Client: The target is DNA polymerase III subunit chi from Dethiosulfatarculus sandiegensis: MFVMDAVRHEFVNLAKVGLAPEKACARLAASLQAGGERVLILCADETQAREMDRLLWEFDPVSFVPHGLMTEEGAEQEPVLICFGEASNRNQAEILISLYIPELPFTGGFKHVIQFVPAEDGPELKKARDRYRELKNSGMQLMHTTHLN

My starting binder is this nanobody: QVQLQESGGGLVQAGGSLRLSCATSTHLSSRYAMAWFRQAPGKEREFVAVLFLGSGSTDYANSVKNRFTISRDNAKNTVYLQMNSLKPEDTAVYYCAASTNLLAIDDPDSIDNWGQGTQVTVSS

Folding the sequences together gives this model.
């Protein structure tokens, strides 16, 4: 018997990467999409989702990152989907990039979950620390990323 | 790399108090957190307390909450652990850590730079 559904949880250290979370997210999504992956981006609110949409549109002046915003008709067909509000894997993504710490049960539908460690102490760092400890205690695959290529 | 020097350990009766010090080799910026860990004989190192240098906020292991206080003196590059109402179960070697890895500052497996530690022995 082998484990086929182990979810990899990746924590991207924003202080060490040196990027705002939205810019780190855009870089990751662009790279994953270029490698053929389907990605769901989960934003805390509509304002953040519209900023993600703008960043992906403007990411590379000579190429286009195929993506959709959840409010647009046909967005679920795109390899990168930007969502806010209630979390739903509407584009059949295998990879979740979440700009907040997502509800743990939702993460089980992905092979790879990417979330961010805030550069500053505060409530969001506490949530990230608690999630990290929870996942480590459960024996999940954990990755702590301090550099983006 | 920040060098850490713990001091202030010793033998104390149960119910007593002790203050540990951790001097750092350089001034640490607001990006750092400072933490105390301890290791009892035959046990793994366990988290005790953390101070986030940016916000000044603190957090504690449940076993020491309301008895131990972590604080700092920026003028001396020193962090303290005030230990009150000591119990025999607090007997351990106490270690200091400093890191910008705020995610895992309270996880001993993530710490790669330890001081030599200071022994605290609480007799009943």
């Amino acid at each position: 018997m082998f484990v086929m559904d182990a979810v990899r949880h990746e924590f991207v250290n924003l202080a060490k990467v040196g990027l705002a979370p939205e810019k780190a997210c855009a870089r990751l999504a662009a790279s994953l999409q270029a490698g053929g992956e389907r990605v769901l981006i989960l934003c805390a609110d509509e304002t953040q989702a519209r900023e993600m949409d703008r960043l992906l549109w403007e990411f590379d002046p000579v190429s286009f990152v195929p993506h959709g915003l959840m409010t647009e008709e046909g967005a679920e067909q795109e390899p990168v989907l930007i969502c806010f509000g209630e979390a739903s894997n509407r584009n059949q993504a295998e990879i979740l990039i979440s700009l907040y710490i997502p509800e743990l049960p939702f993460t089980g539908g992905f092979k790879h979950v990417i979330q961010f460690v805030p550069a500053e102490d505060g409530p969001e760092l506490k949530k990230a620390r608690d999630r990290y400890r929870e996942l480590k205690n459960s024996g999940m695959q954990l990755m702590h990323t301090t550099h983006l290529n | 790399q920040v060098q850490l020097q713990e001091s202030g350990g010793g033998l104390v009766q149960a119910g007593g108090s002790l203050r540990l010090s951790c001097a750092t080799s350089t001034h640490l910026s607001s990006r750092y957190a400072m933490a105390w860990f301890r290791q009892a004989p035959g046990k793994e190192r366990e988290f005790v307390a953390v101070l986030f240098l940016g916000s000044g906020s603190t957090d504690y292991a449940n076993s020491v909450k309301n008895r131990f206080t972590i604080s700092r003196d920026n003028a001396k590059n020193t962090v303290y652990l005030q230990m009150n109402s000591l119990k025999p179960e607090d007997t351990a070697v106490y270690y200091c850590a400093a890191s910008t890895n705020l995610l895992a500052i309270d996880d001993p497996d993530s710490i790669d730079n330890w001081g030599q530690g200071t022994q605290v022995t609480v007799s009943s």

Where does it sit?

Consultant: Numbering sequentially along each chain, binder CDR3 covers a hydrophobic patch that includes target F11, V117, L125, A128 and Y132. Binder aspartates face the basic target residues K126, R129, R133 and K136, while CDR2 meets target D121 in a loop. All structures and binding effects here are computed, and would need experiments to confirm them. Each mutant is compared with the template, meaning the best design so far.

Client: Binder S55 hydrogen-bonds to target D121, and binder N101 grazes target N13 and H144. Is S55->T/N101->S an improvement?

Consultant: No, it's a predicted step backward, so the template stays. T55 keeps the hydrogen bond, and S101 brushes only target H144. These small differences don't explain the loss.

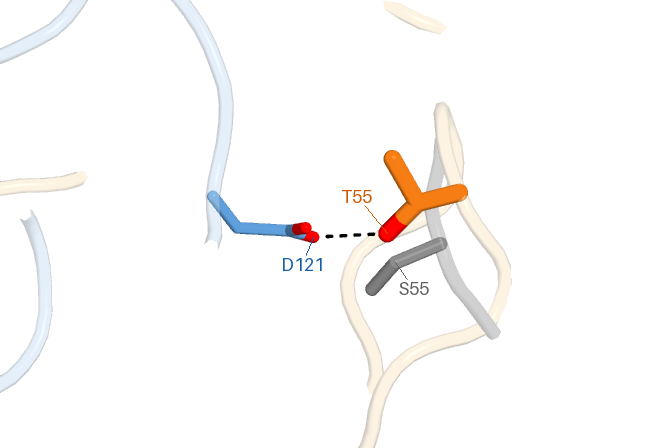
S55->T beside target D121, with the old side chain gray, the new one orange and target residues blue. Only one of the repeated predictions is pictured each time, with dashes for its possible hydrogen bonds; the text goes by what most predictions agree on, which may be fewer bonds.

Client: Binder S57 hydrogen-bonds to target D121, and binder D107 forms a salt bridge with target K136. In which direction does S57->T/D107->S push binding?

Consultant: Sharply downward in the prediction. The mutant has no reliable placement. Removing a charge partner for the lysine may hurt, as may branching at binder position 57.

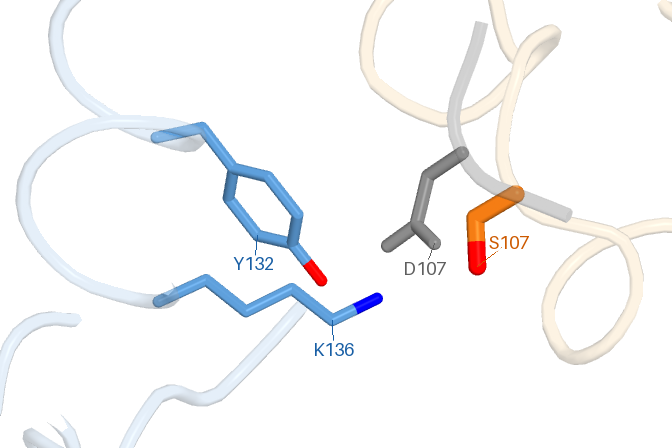
D107->S with target Y132 and K136.

Client: Binder N101 grazes target N13 and H144, binder L103 sits in the hydrophobic patch, and binder A104 skims target Y132. Does N101->W/L103->F/A104->V gain or lose affinity?

Consultant: It gains predicted affinity and becomes the template. W101 lies against target K16, H144 and T146. F103 keeps the leucine's contacts and adds target L125 and R129, while V104 meets target H144. Larger nonpolar side chains probably fill the site better, though the credit can't be divided.

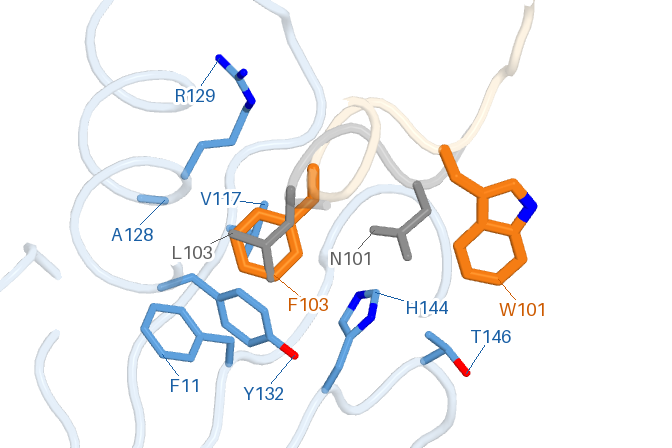
L103->F and N101->W among target residues including F11, Y132, H144 and T146.

Client: Binder L102 rests on target L125, and binder V104 on target H144. Does L102->Y/V104->K improve on the template?

Consultant: No, it's modelled as a large step backward. No dependable binding arrangement emerges. Tyrosine may not fit the leucine's space, and lysine brings positive charge toward an already basic surface.

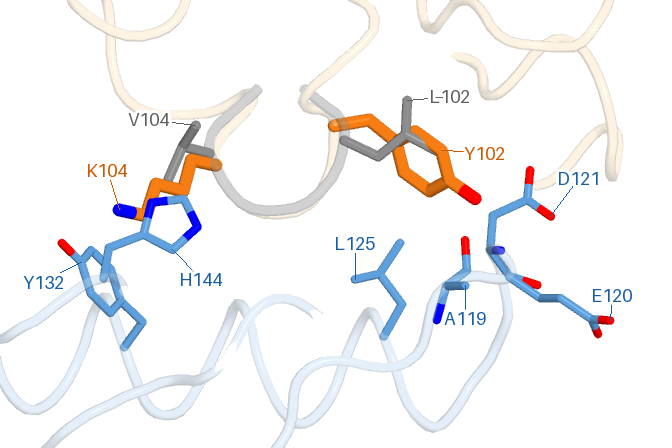
L102->Y/V104->K laid onto the template's pose, near target D121, L125, Y132 and H144.

Client: Binder S55 hydrogen-bonds to target D121, and binder F103 fills the hydrophobic patch. Which way does S55->A/F103->R move binding?

Consultant: Far downward, by the computation, and the pose is unresolved. Alanine lacks the bonding hydroxyl, and arginine would put a charge among nonpolar groups. Either could be costly.

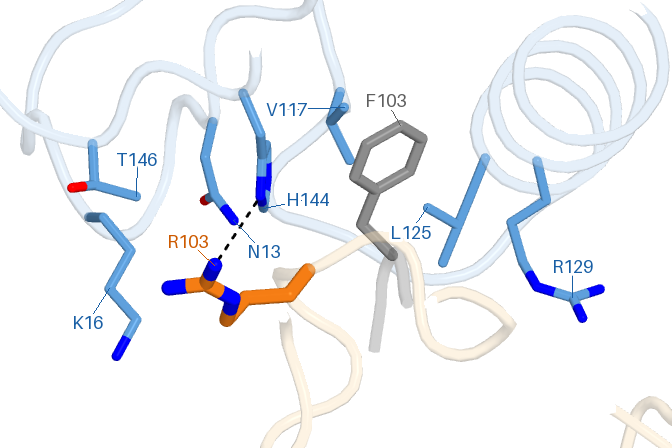
F103->R with target residues including V117, L125, R129 and H144.

Client: Binder T100 just reaches target K16, and binder W101 covers target K16, H144 and T146. Tell me whether T100->N/W101->D gains or loses affinity.

Consultant: Neither; predicted affinity is about unchanged, and the template stays. N100 makes no lasting contact, while D101 hydrogen-bonds to target N13 and leans on target K16. Polar contact may compensate for the lost ring.

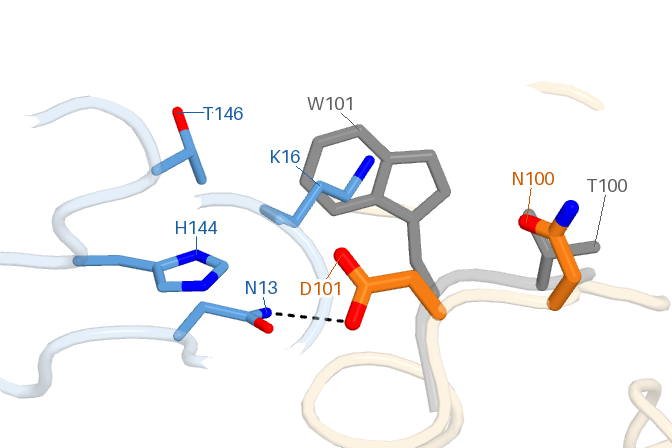
T100->N/W101->D near target N13, K16, H144 and T146.

Client: Binder F52 lies against target D121 and R129, and binder F103 occupies the patch. Is F52->Q/F103->I an improvement?

Consultant: No, the prediction is much worse, with no trustworthy pose. Both aromatic rings that touch target R129 go at once, and their broad faces may be hard to replace.

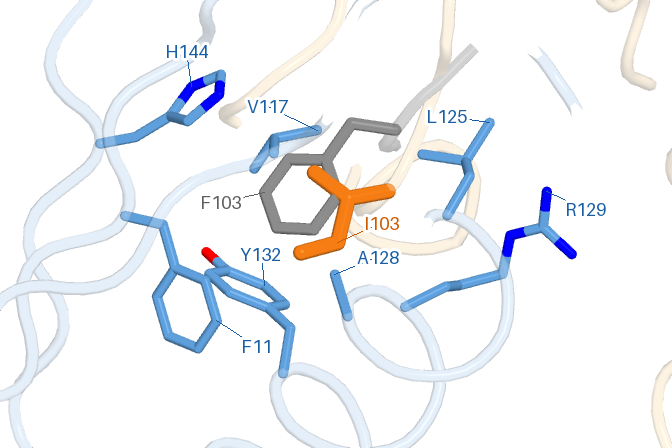
F103->I among target F11, V117, L125, A128, R129, Y132 and H144.

Client: Binder W101 contacts target K16, H144 and T146, whereas binder P108 has no regular partner. Where does W101->N/P108->A push binding?

Consultant: Nowhere; modelled binding stays about put, and the template is retained. N101 only brushes target K16, and A108 stays clear. Tryptophan thus seems dispensable here, suggesting that F103, V104 or both supply the earlier gain.

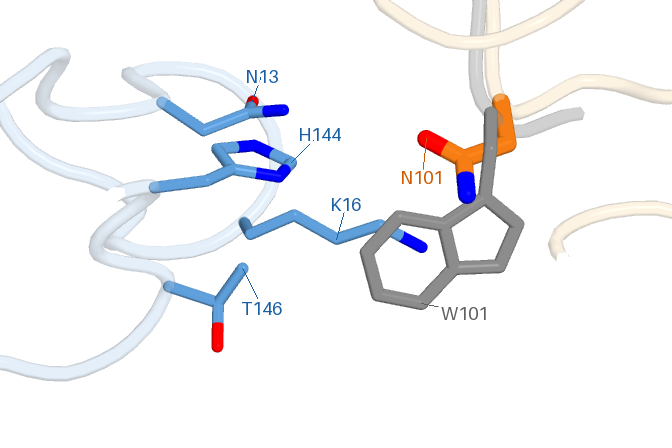
W101->N near target N13, K16, H144 and T146.

Client: Binder F52 touches target D121 and R129, and binder L102 touches target L125. Does F52->S/L102->F gain or lose affinity?

Consultant: It loses a great deal of predicted affinity and can't be placed with confidence. Serine probably leaves a gap where the ring sits, while phenylalanine may be the wrong shape for position 102.

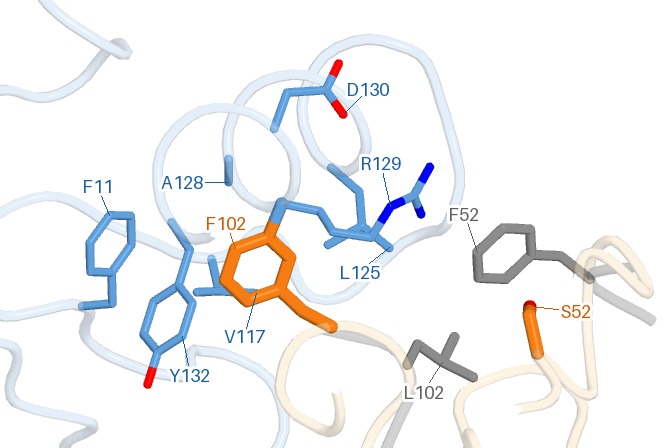
F52->S/L102->F with target residues including L125, R129 and Y132.

Client: Binder T100 skims target K16, and binder S110 has no persistent contact. Is T100->N/S110->Y better than the template?

Consultant: Yes, a predicted improvement, and both substitutions carry forward. N100 still only skims the lysine, but Y110 rests against target H144 and hydrogen-bonds to it. Tyrosine's longer reach is the likelier explanation, though no mutant isolates it.

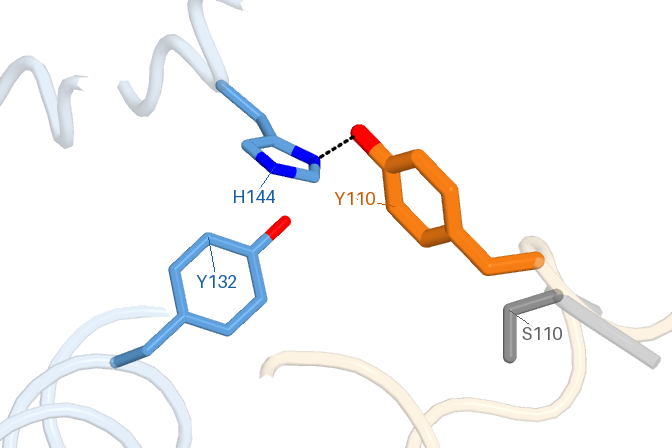
S110->Y beside target Y132 and H144.

Client: Binder D59 forms salt bridges with target K126 and R129, close to the like-charged target D130. Binder Y110 bonds to target H144. In which direction does D59->N/Y110->F push binding?

Consultant: Steeply downward, as modelled. N59 loses its hold on the target, and F110 scarcely reaches the histidine. Both substitutions roughly preserve shape, which points to the missing charge, the missing hydroxyl or both.

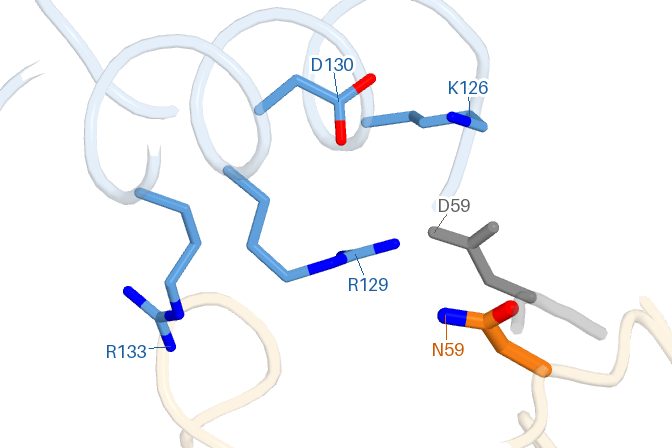
D59->N with target K126, R129, D130 and R133.

Client: Binder S57 hydrogen-bonds to target D121, and binder P108 makes no stable contact. Tell me whether S57->N/P108->S gains or loses affinity.

Consultant: It gains computed affinity and is the new template. N57 bonds to the same aspartate, and S108 also lacks a steady partner, so the contacts don't explain the gain. Better bond geometry or a more relaxed CDR3 is possible.

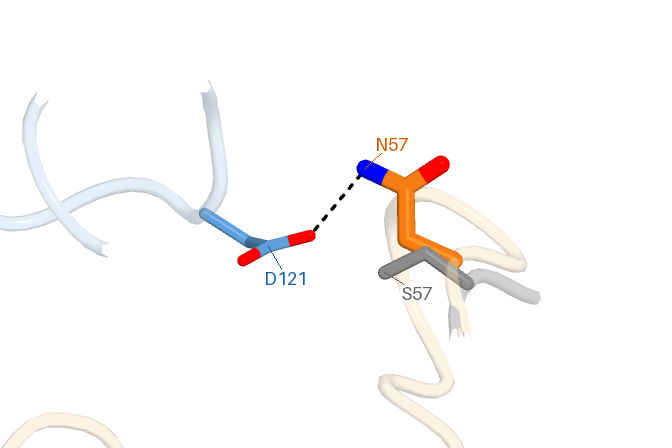
S57->N beside target D121.

Client: Binder N57 bonds to target D121, binder W101 covers target K16, H144 and T146, and binder F103 fills the patch. Is the reversion N57->S/W101->N/F103->L an improvement?

Consultant: No, it's a large predicted setback. S57 keeps the bond and N101 hydrogen-bonds to target N13 and H144, but L103 misses target L125. Elsewhere, binder D59 loses its bridge to target K126, and binder V104 shifts from target H144 to Y132. The new hydrogen bonds apparently can't offset these losses.

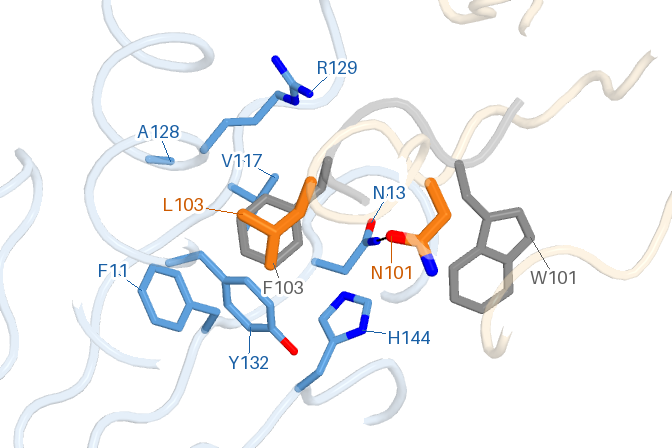
F103->L and W101->N with target residues including F11, N13, Y132 and H144.

Client: Binder D59 pairs with target K126 and R129, and binder L102 rests on target L125. Which way does D59->N/L102->V send binding?

Consultant: Far downward in the prediction, without a credible pose. This is another failure involving a neutralized D59, although the shorter valine might also fall short of target L125.

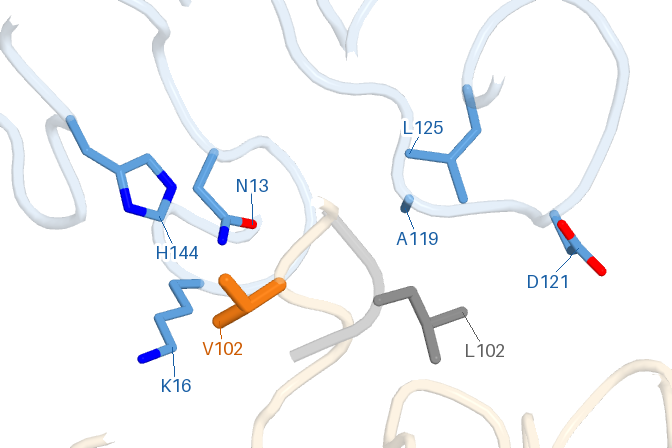
L102->V with target residues including A119, D121 and L125.

Client: Binder F52 lies against target D121 and R129, with binder F103 in the patch. Does F52->K/F103->L gain or lose affinity?

Consultant: It's expected to lose affinity heavily. K52 forms a salt bridge with target D121 but sits near the positive target R129, and binder D59 loses both its bridges. L103 gains a backbone hydrogen bond to target R129 while giving up target L125 and H144. The new ion pair probably comes at the expense of the surrounding network.

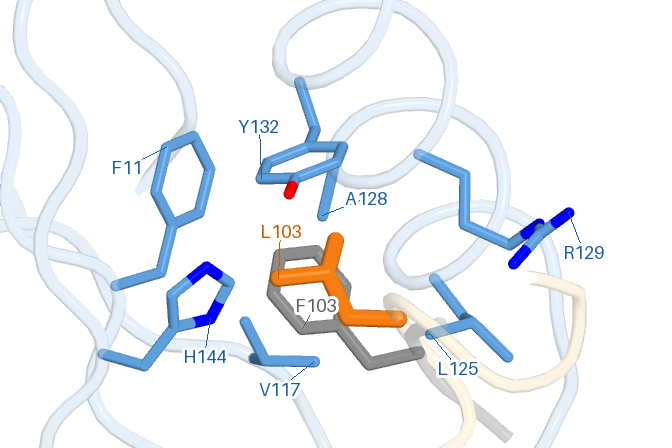
F103->L among target residues including V117, L125, R129 and H144.

Client: Binder N57 bonds to target D121, binder F103 spans the patch, and binder S108 has no steady partner. Does N57->S/F103->L/S108->G improve on the template?

Consultant: No, it's computed to be much worse. S57 disengages, L103 misses target L125 and R129, and G108 stays clear. Binder D109 also loses its bridge to target K136. A smaller anchor and a more flexible loop may both contribute.

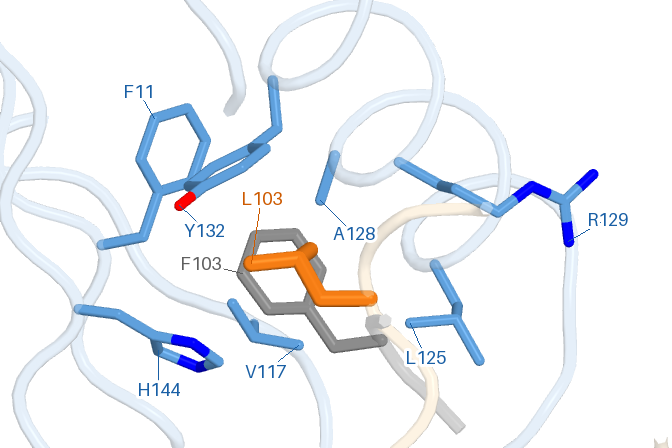
F103->L with target F11, V117, L125, A128, R129, Y132 and H144.

Client: Which design is best overall?

Consultant: The template carrying S57->N/T100->N/W101, F103, V104, S108 and Y110 as its changed positions, that is, S57->N/T100->N/N101->W/L103->F/A104->V/P108->S/S110->Y. It has a confidently modelled interface and is predicted to bind far better than the start: QVQLQESGGGLVQAGGSLRLSCATSTHLSSRYAMAWFRQAPGKEREFVAVLFLGSGNTDYANSVKNRFTISRDNAKNTVYLQMNSLKPEDTAVYYCAASNWLFVIDDSDYIDNWGQGTQVTVSS

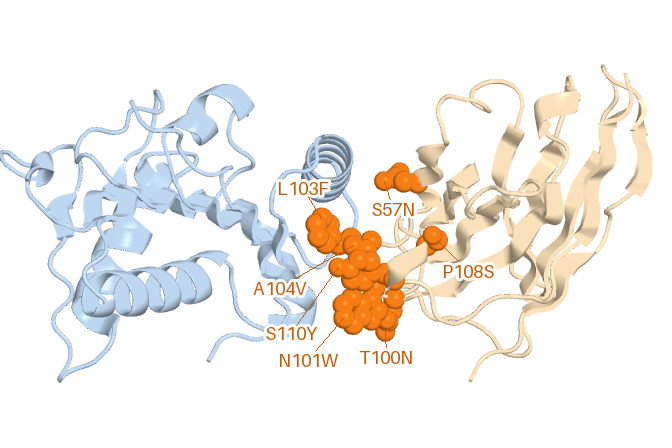
The whole final complex, with the target pale blue, the binder pale orange and side chains that differ from the start as orange spheres.

Client: What does this target want from a binder?

Consultant: The predictions favor a nonpolar center with an acidic rim, though every mutant combines substitutions, so individual roles are inferred. At the center, they favor aromatic binder F103 in the hydrophobic patch, flanked by L102 and V104, with binder F52 against target D121 and R129. At the rim, binder D59 pairs with target K126 and R129, binder D106 with target R129 and R133, and binder D107 and D109 with target K136.

They also favor hydrogen-bond donors for target D121, here binder S55 and N57, and tyrosine at binder position 110, whose bonding partner is target H144 in earlier models and target Y132 in the final one. Binder position 101 looks tolerant, with tryptophan, aspartate and asparagine each appearing in comparable designs.

The predictions argue against adding positive charge at binder positions 52, 103 or 104, neutralizing D59 or D107, replacing L102, or giving up the rings at 52 and 103. Every mutant containing such a substitution is predicted to bind far worse than its template.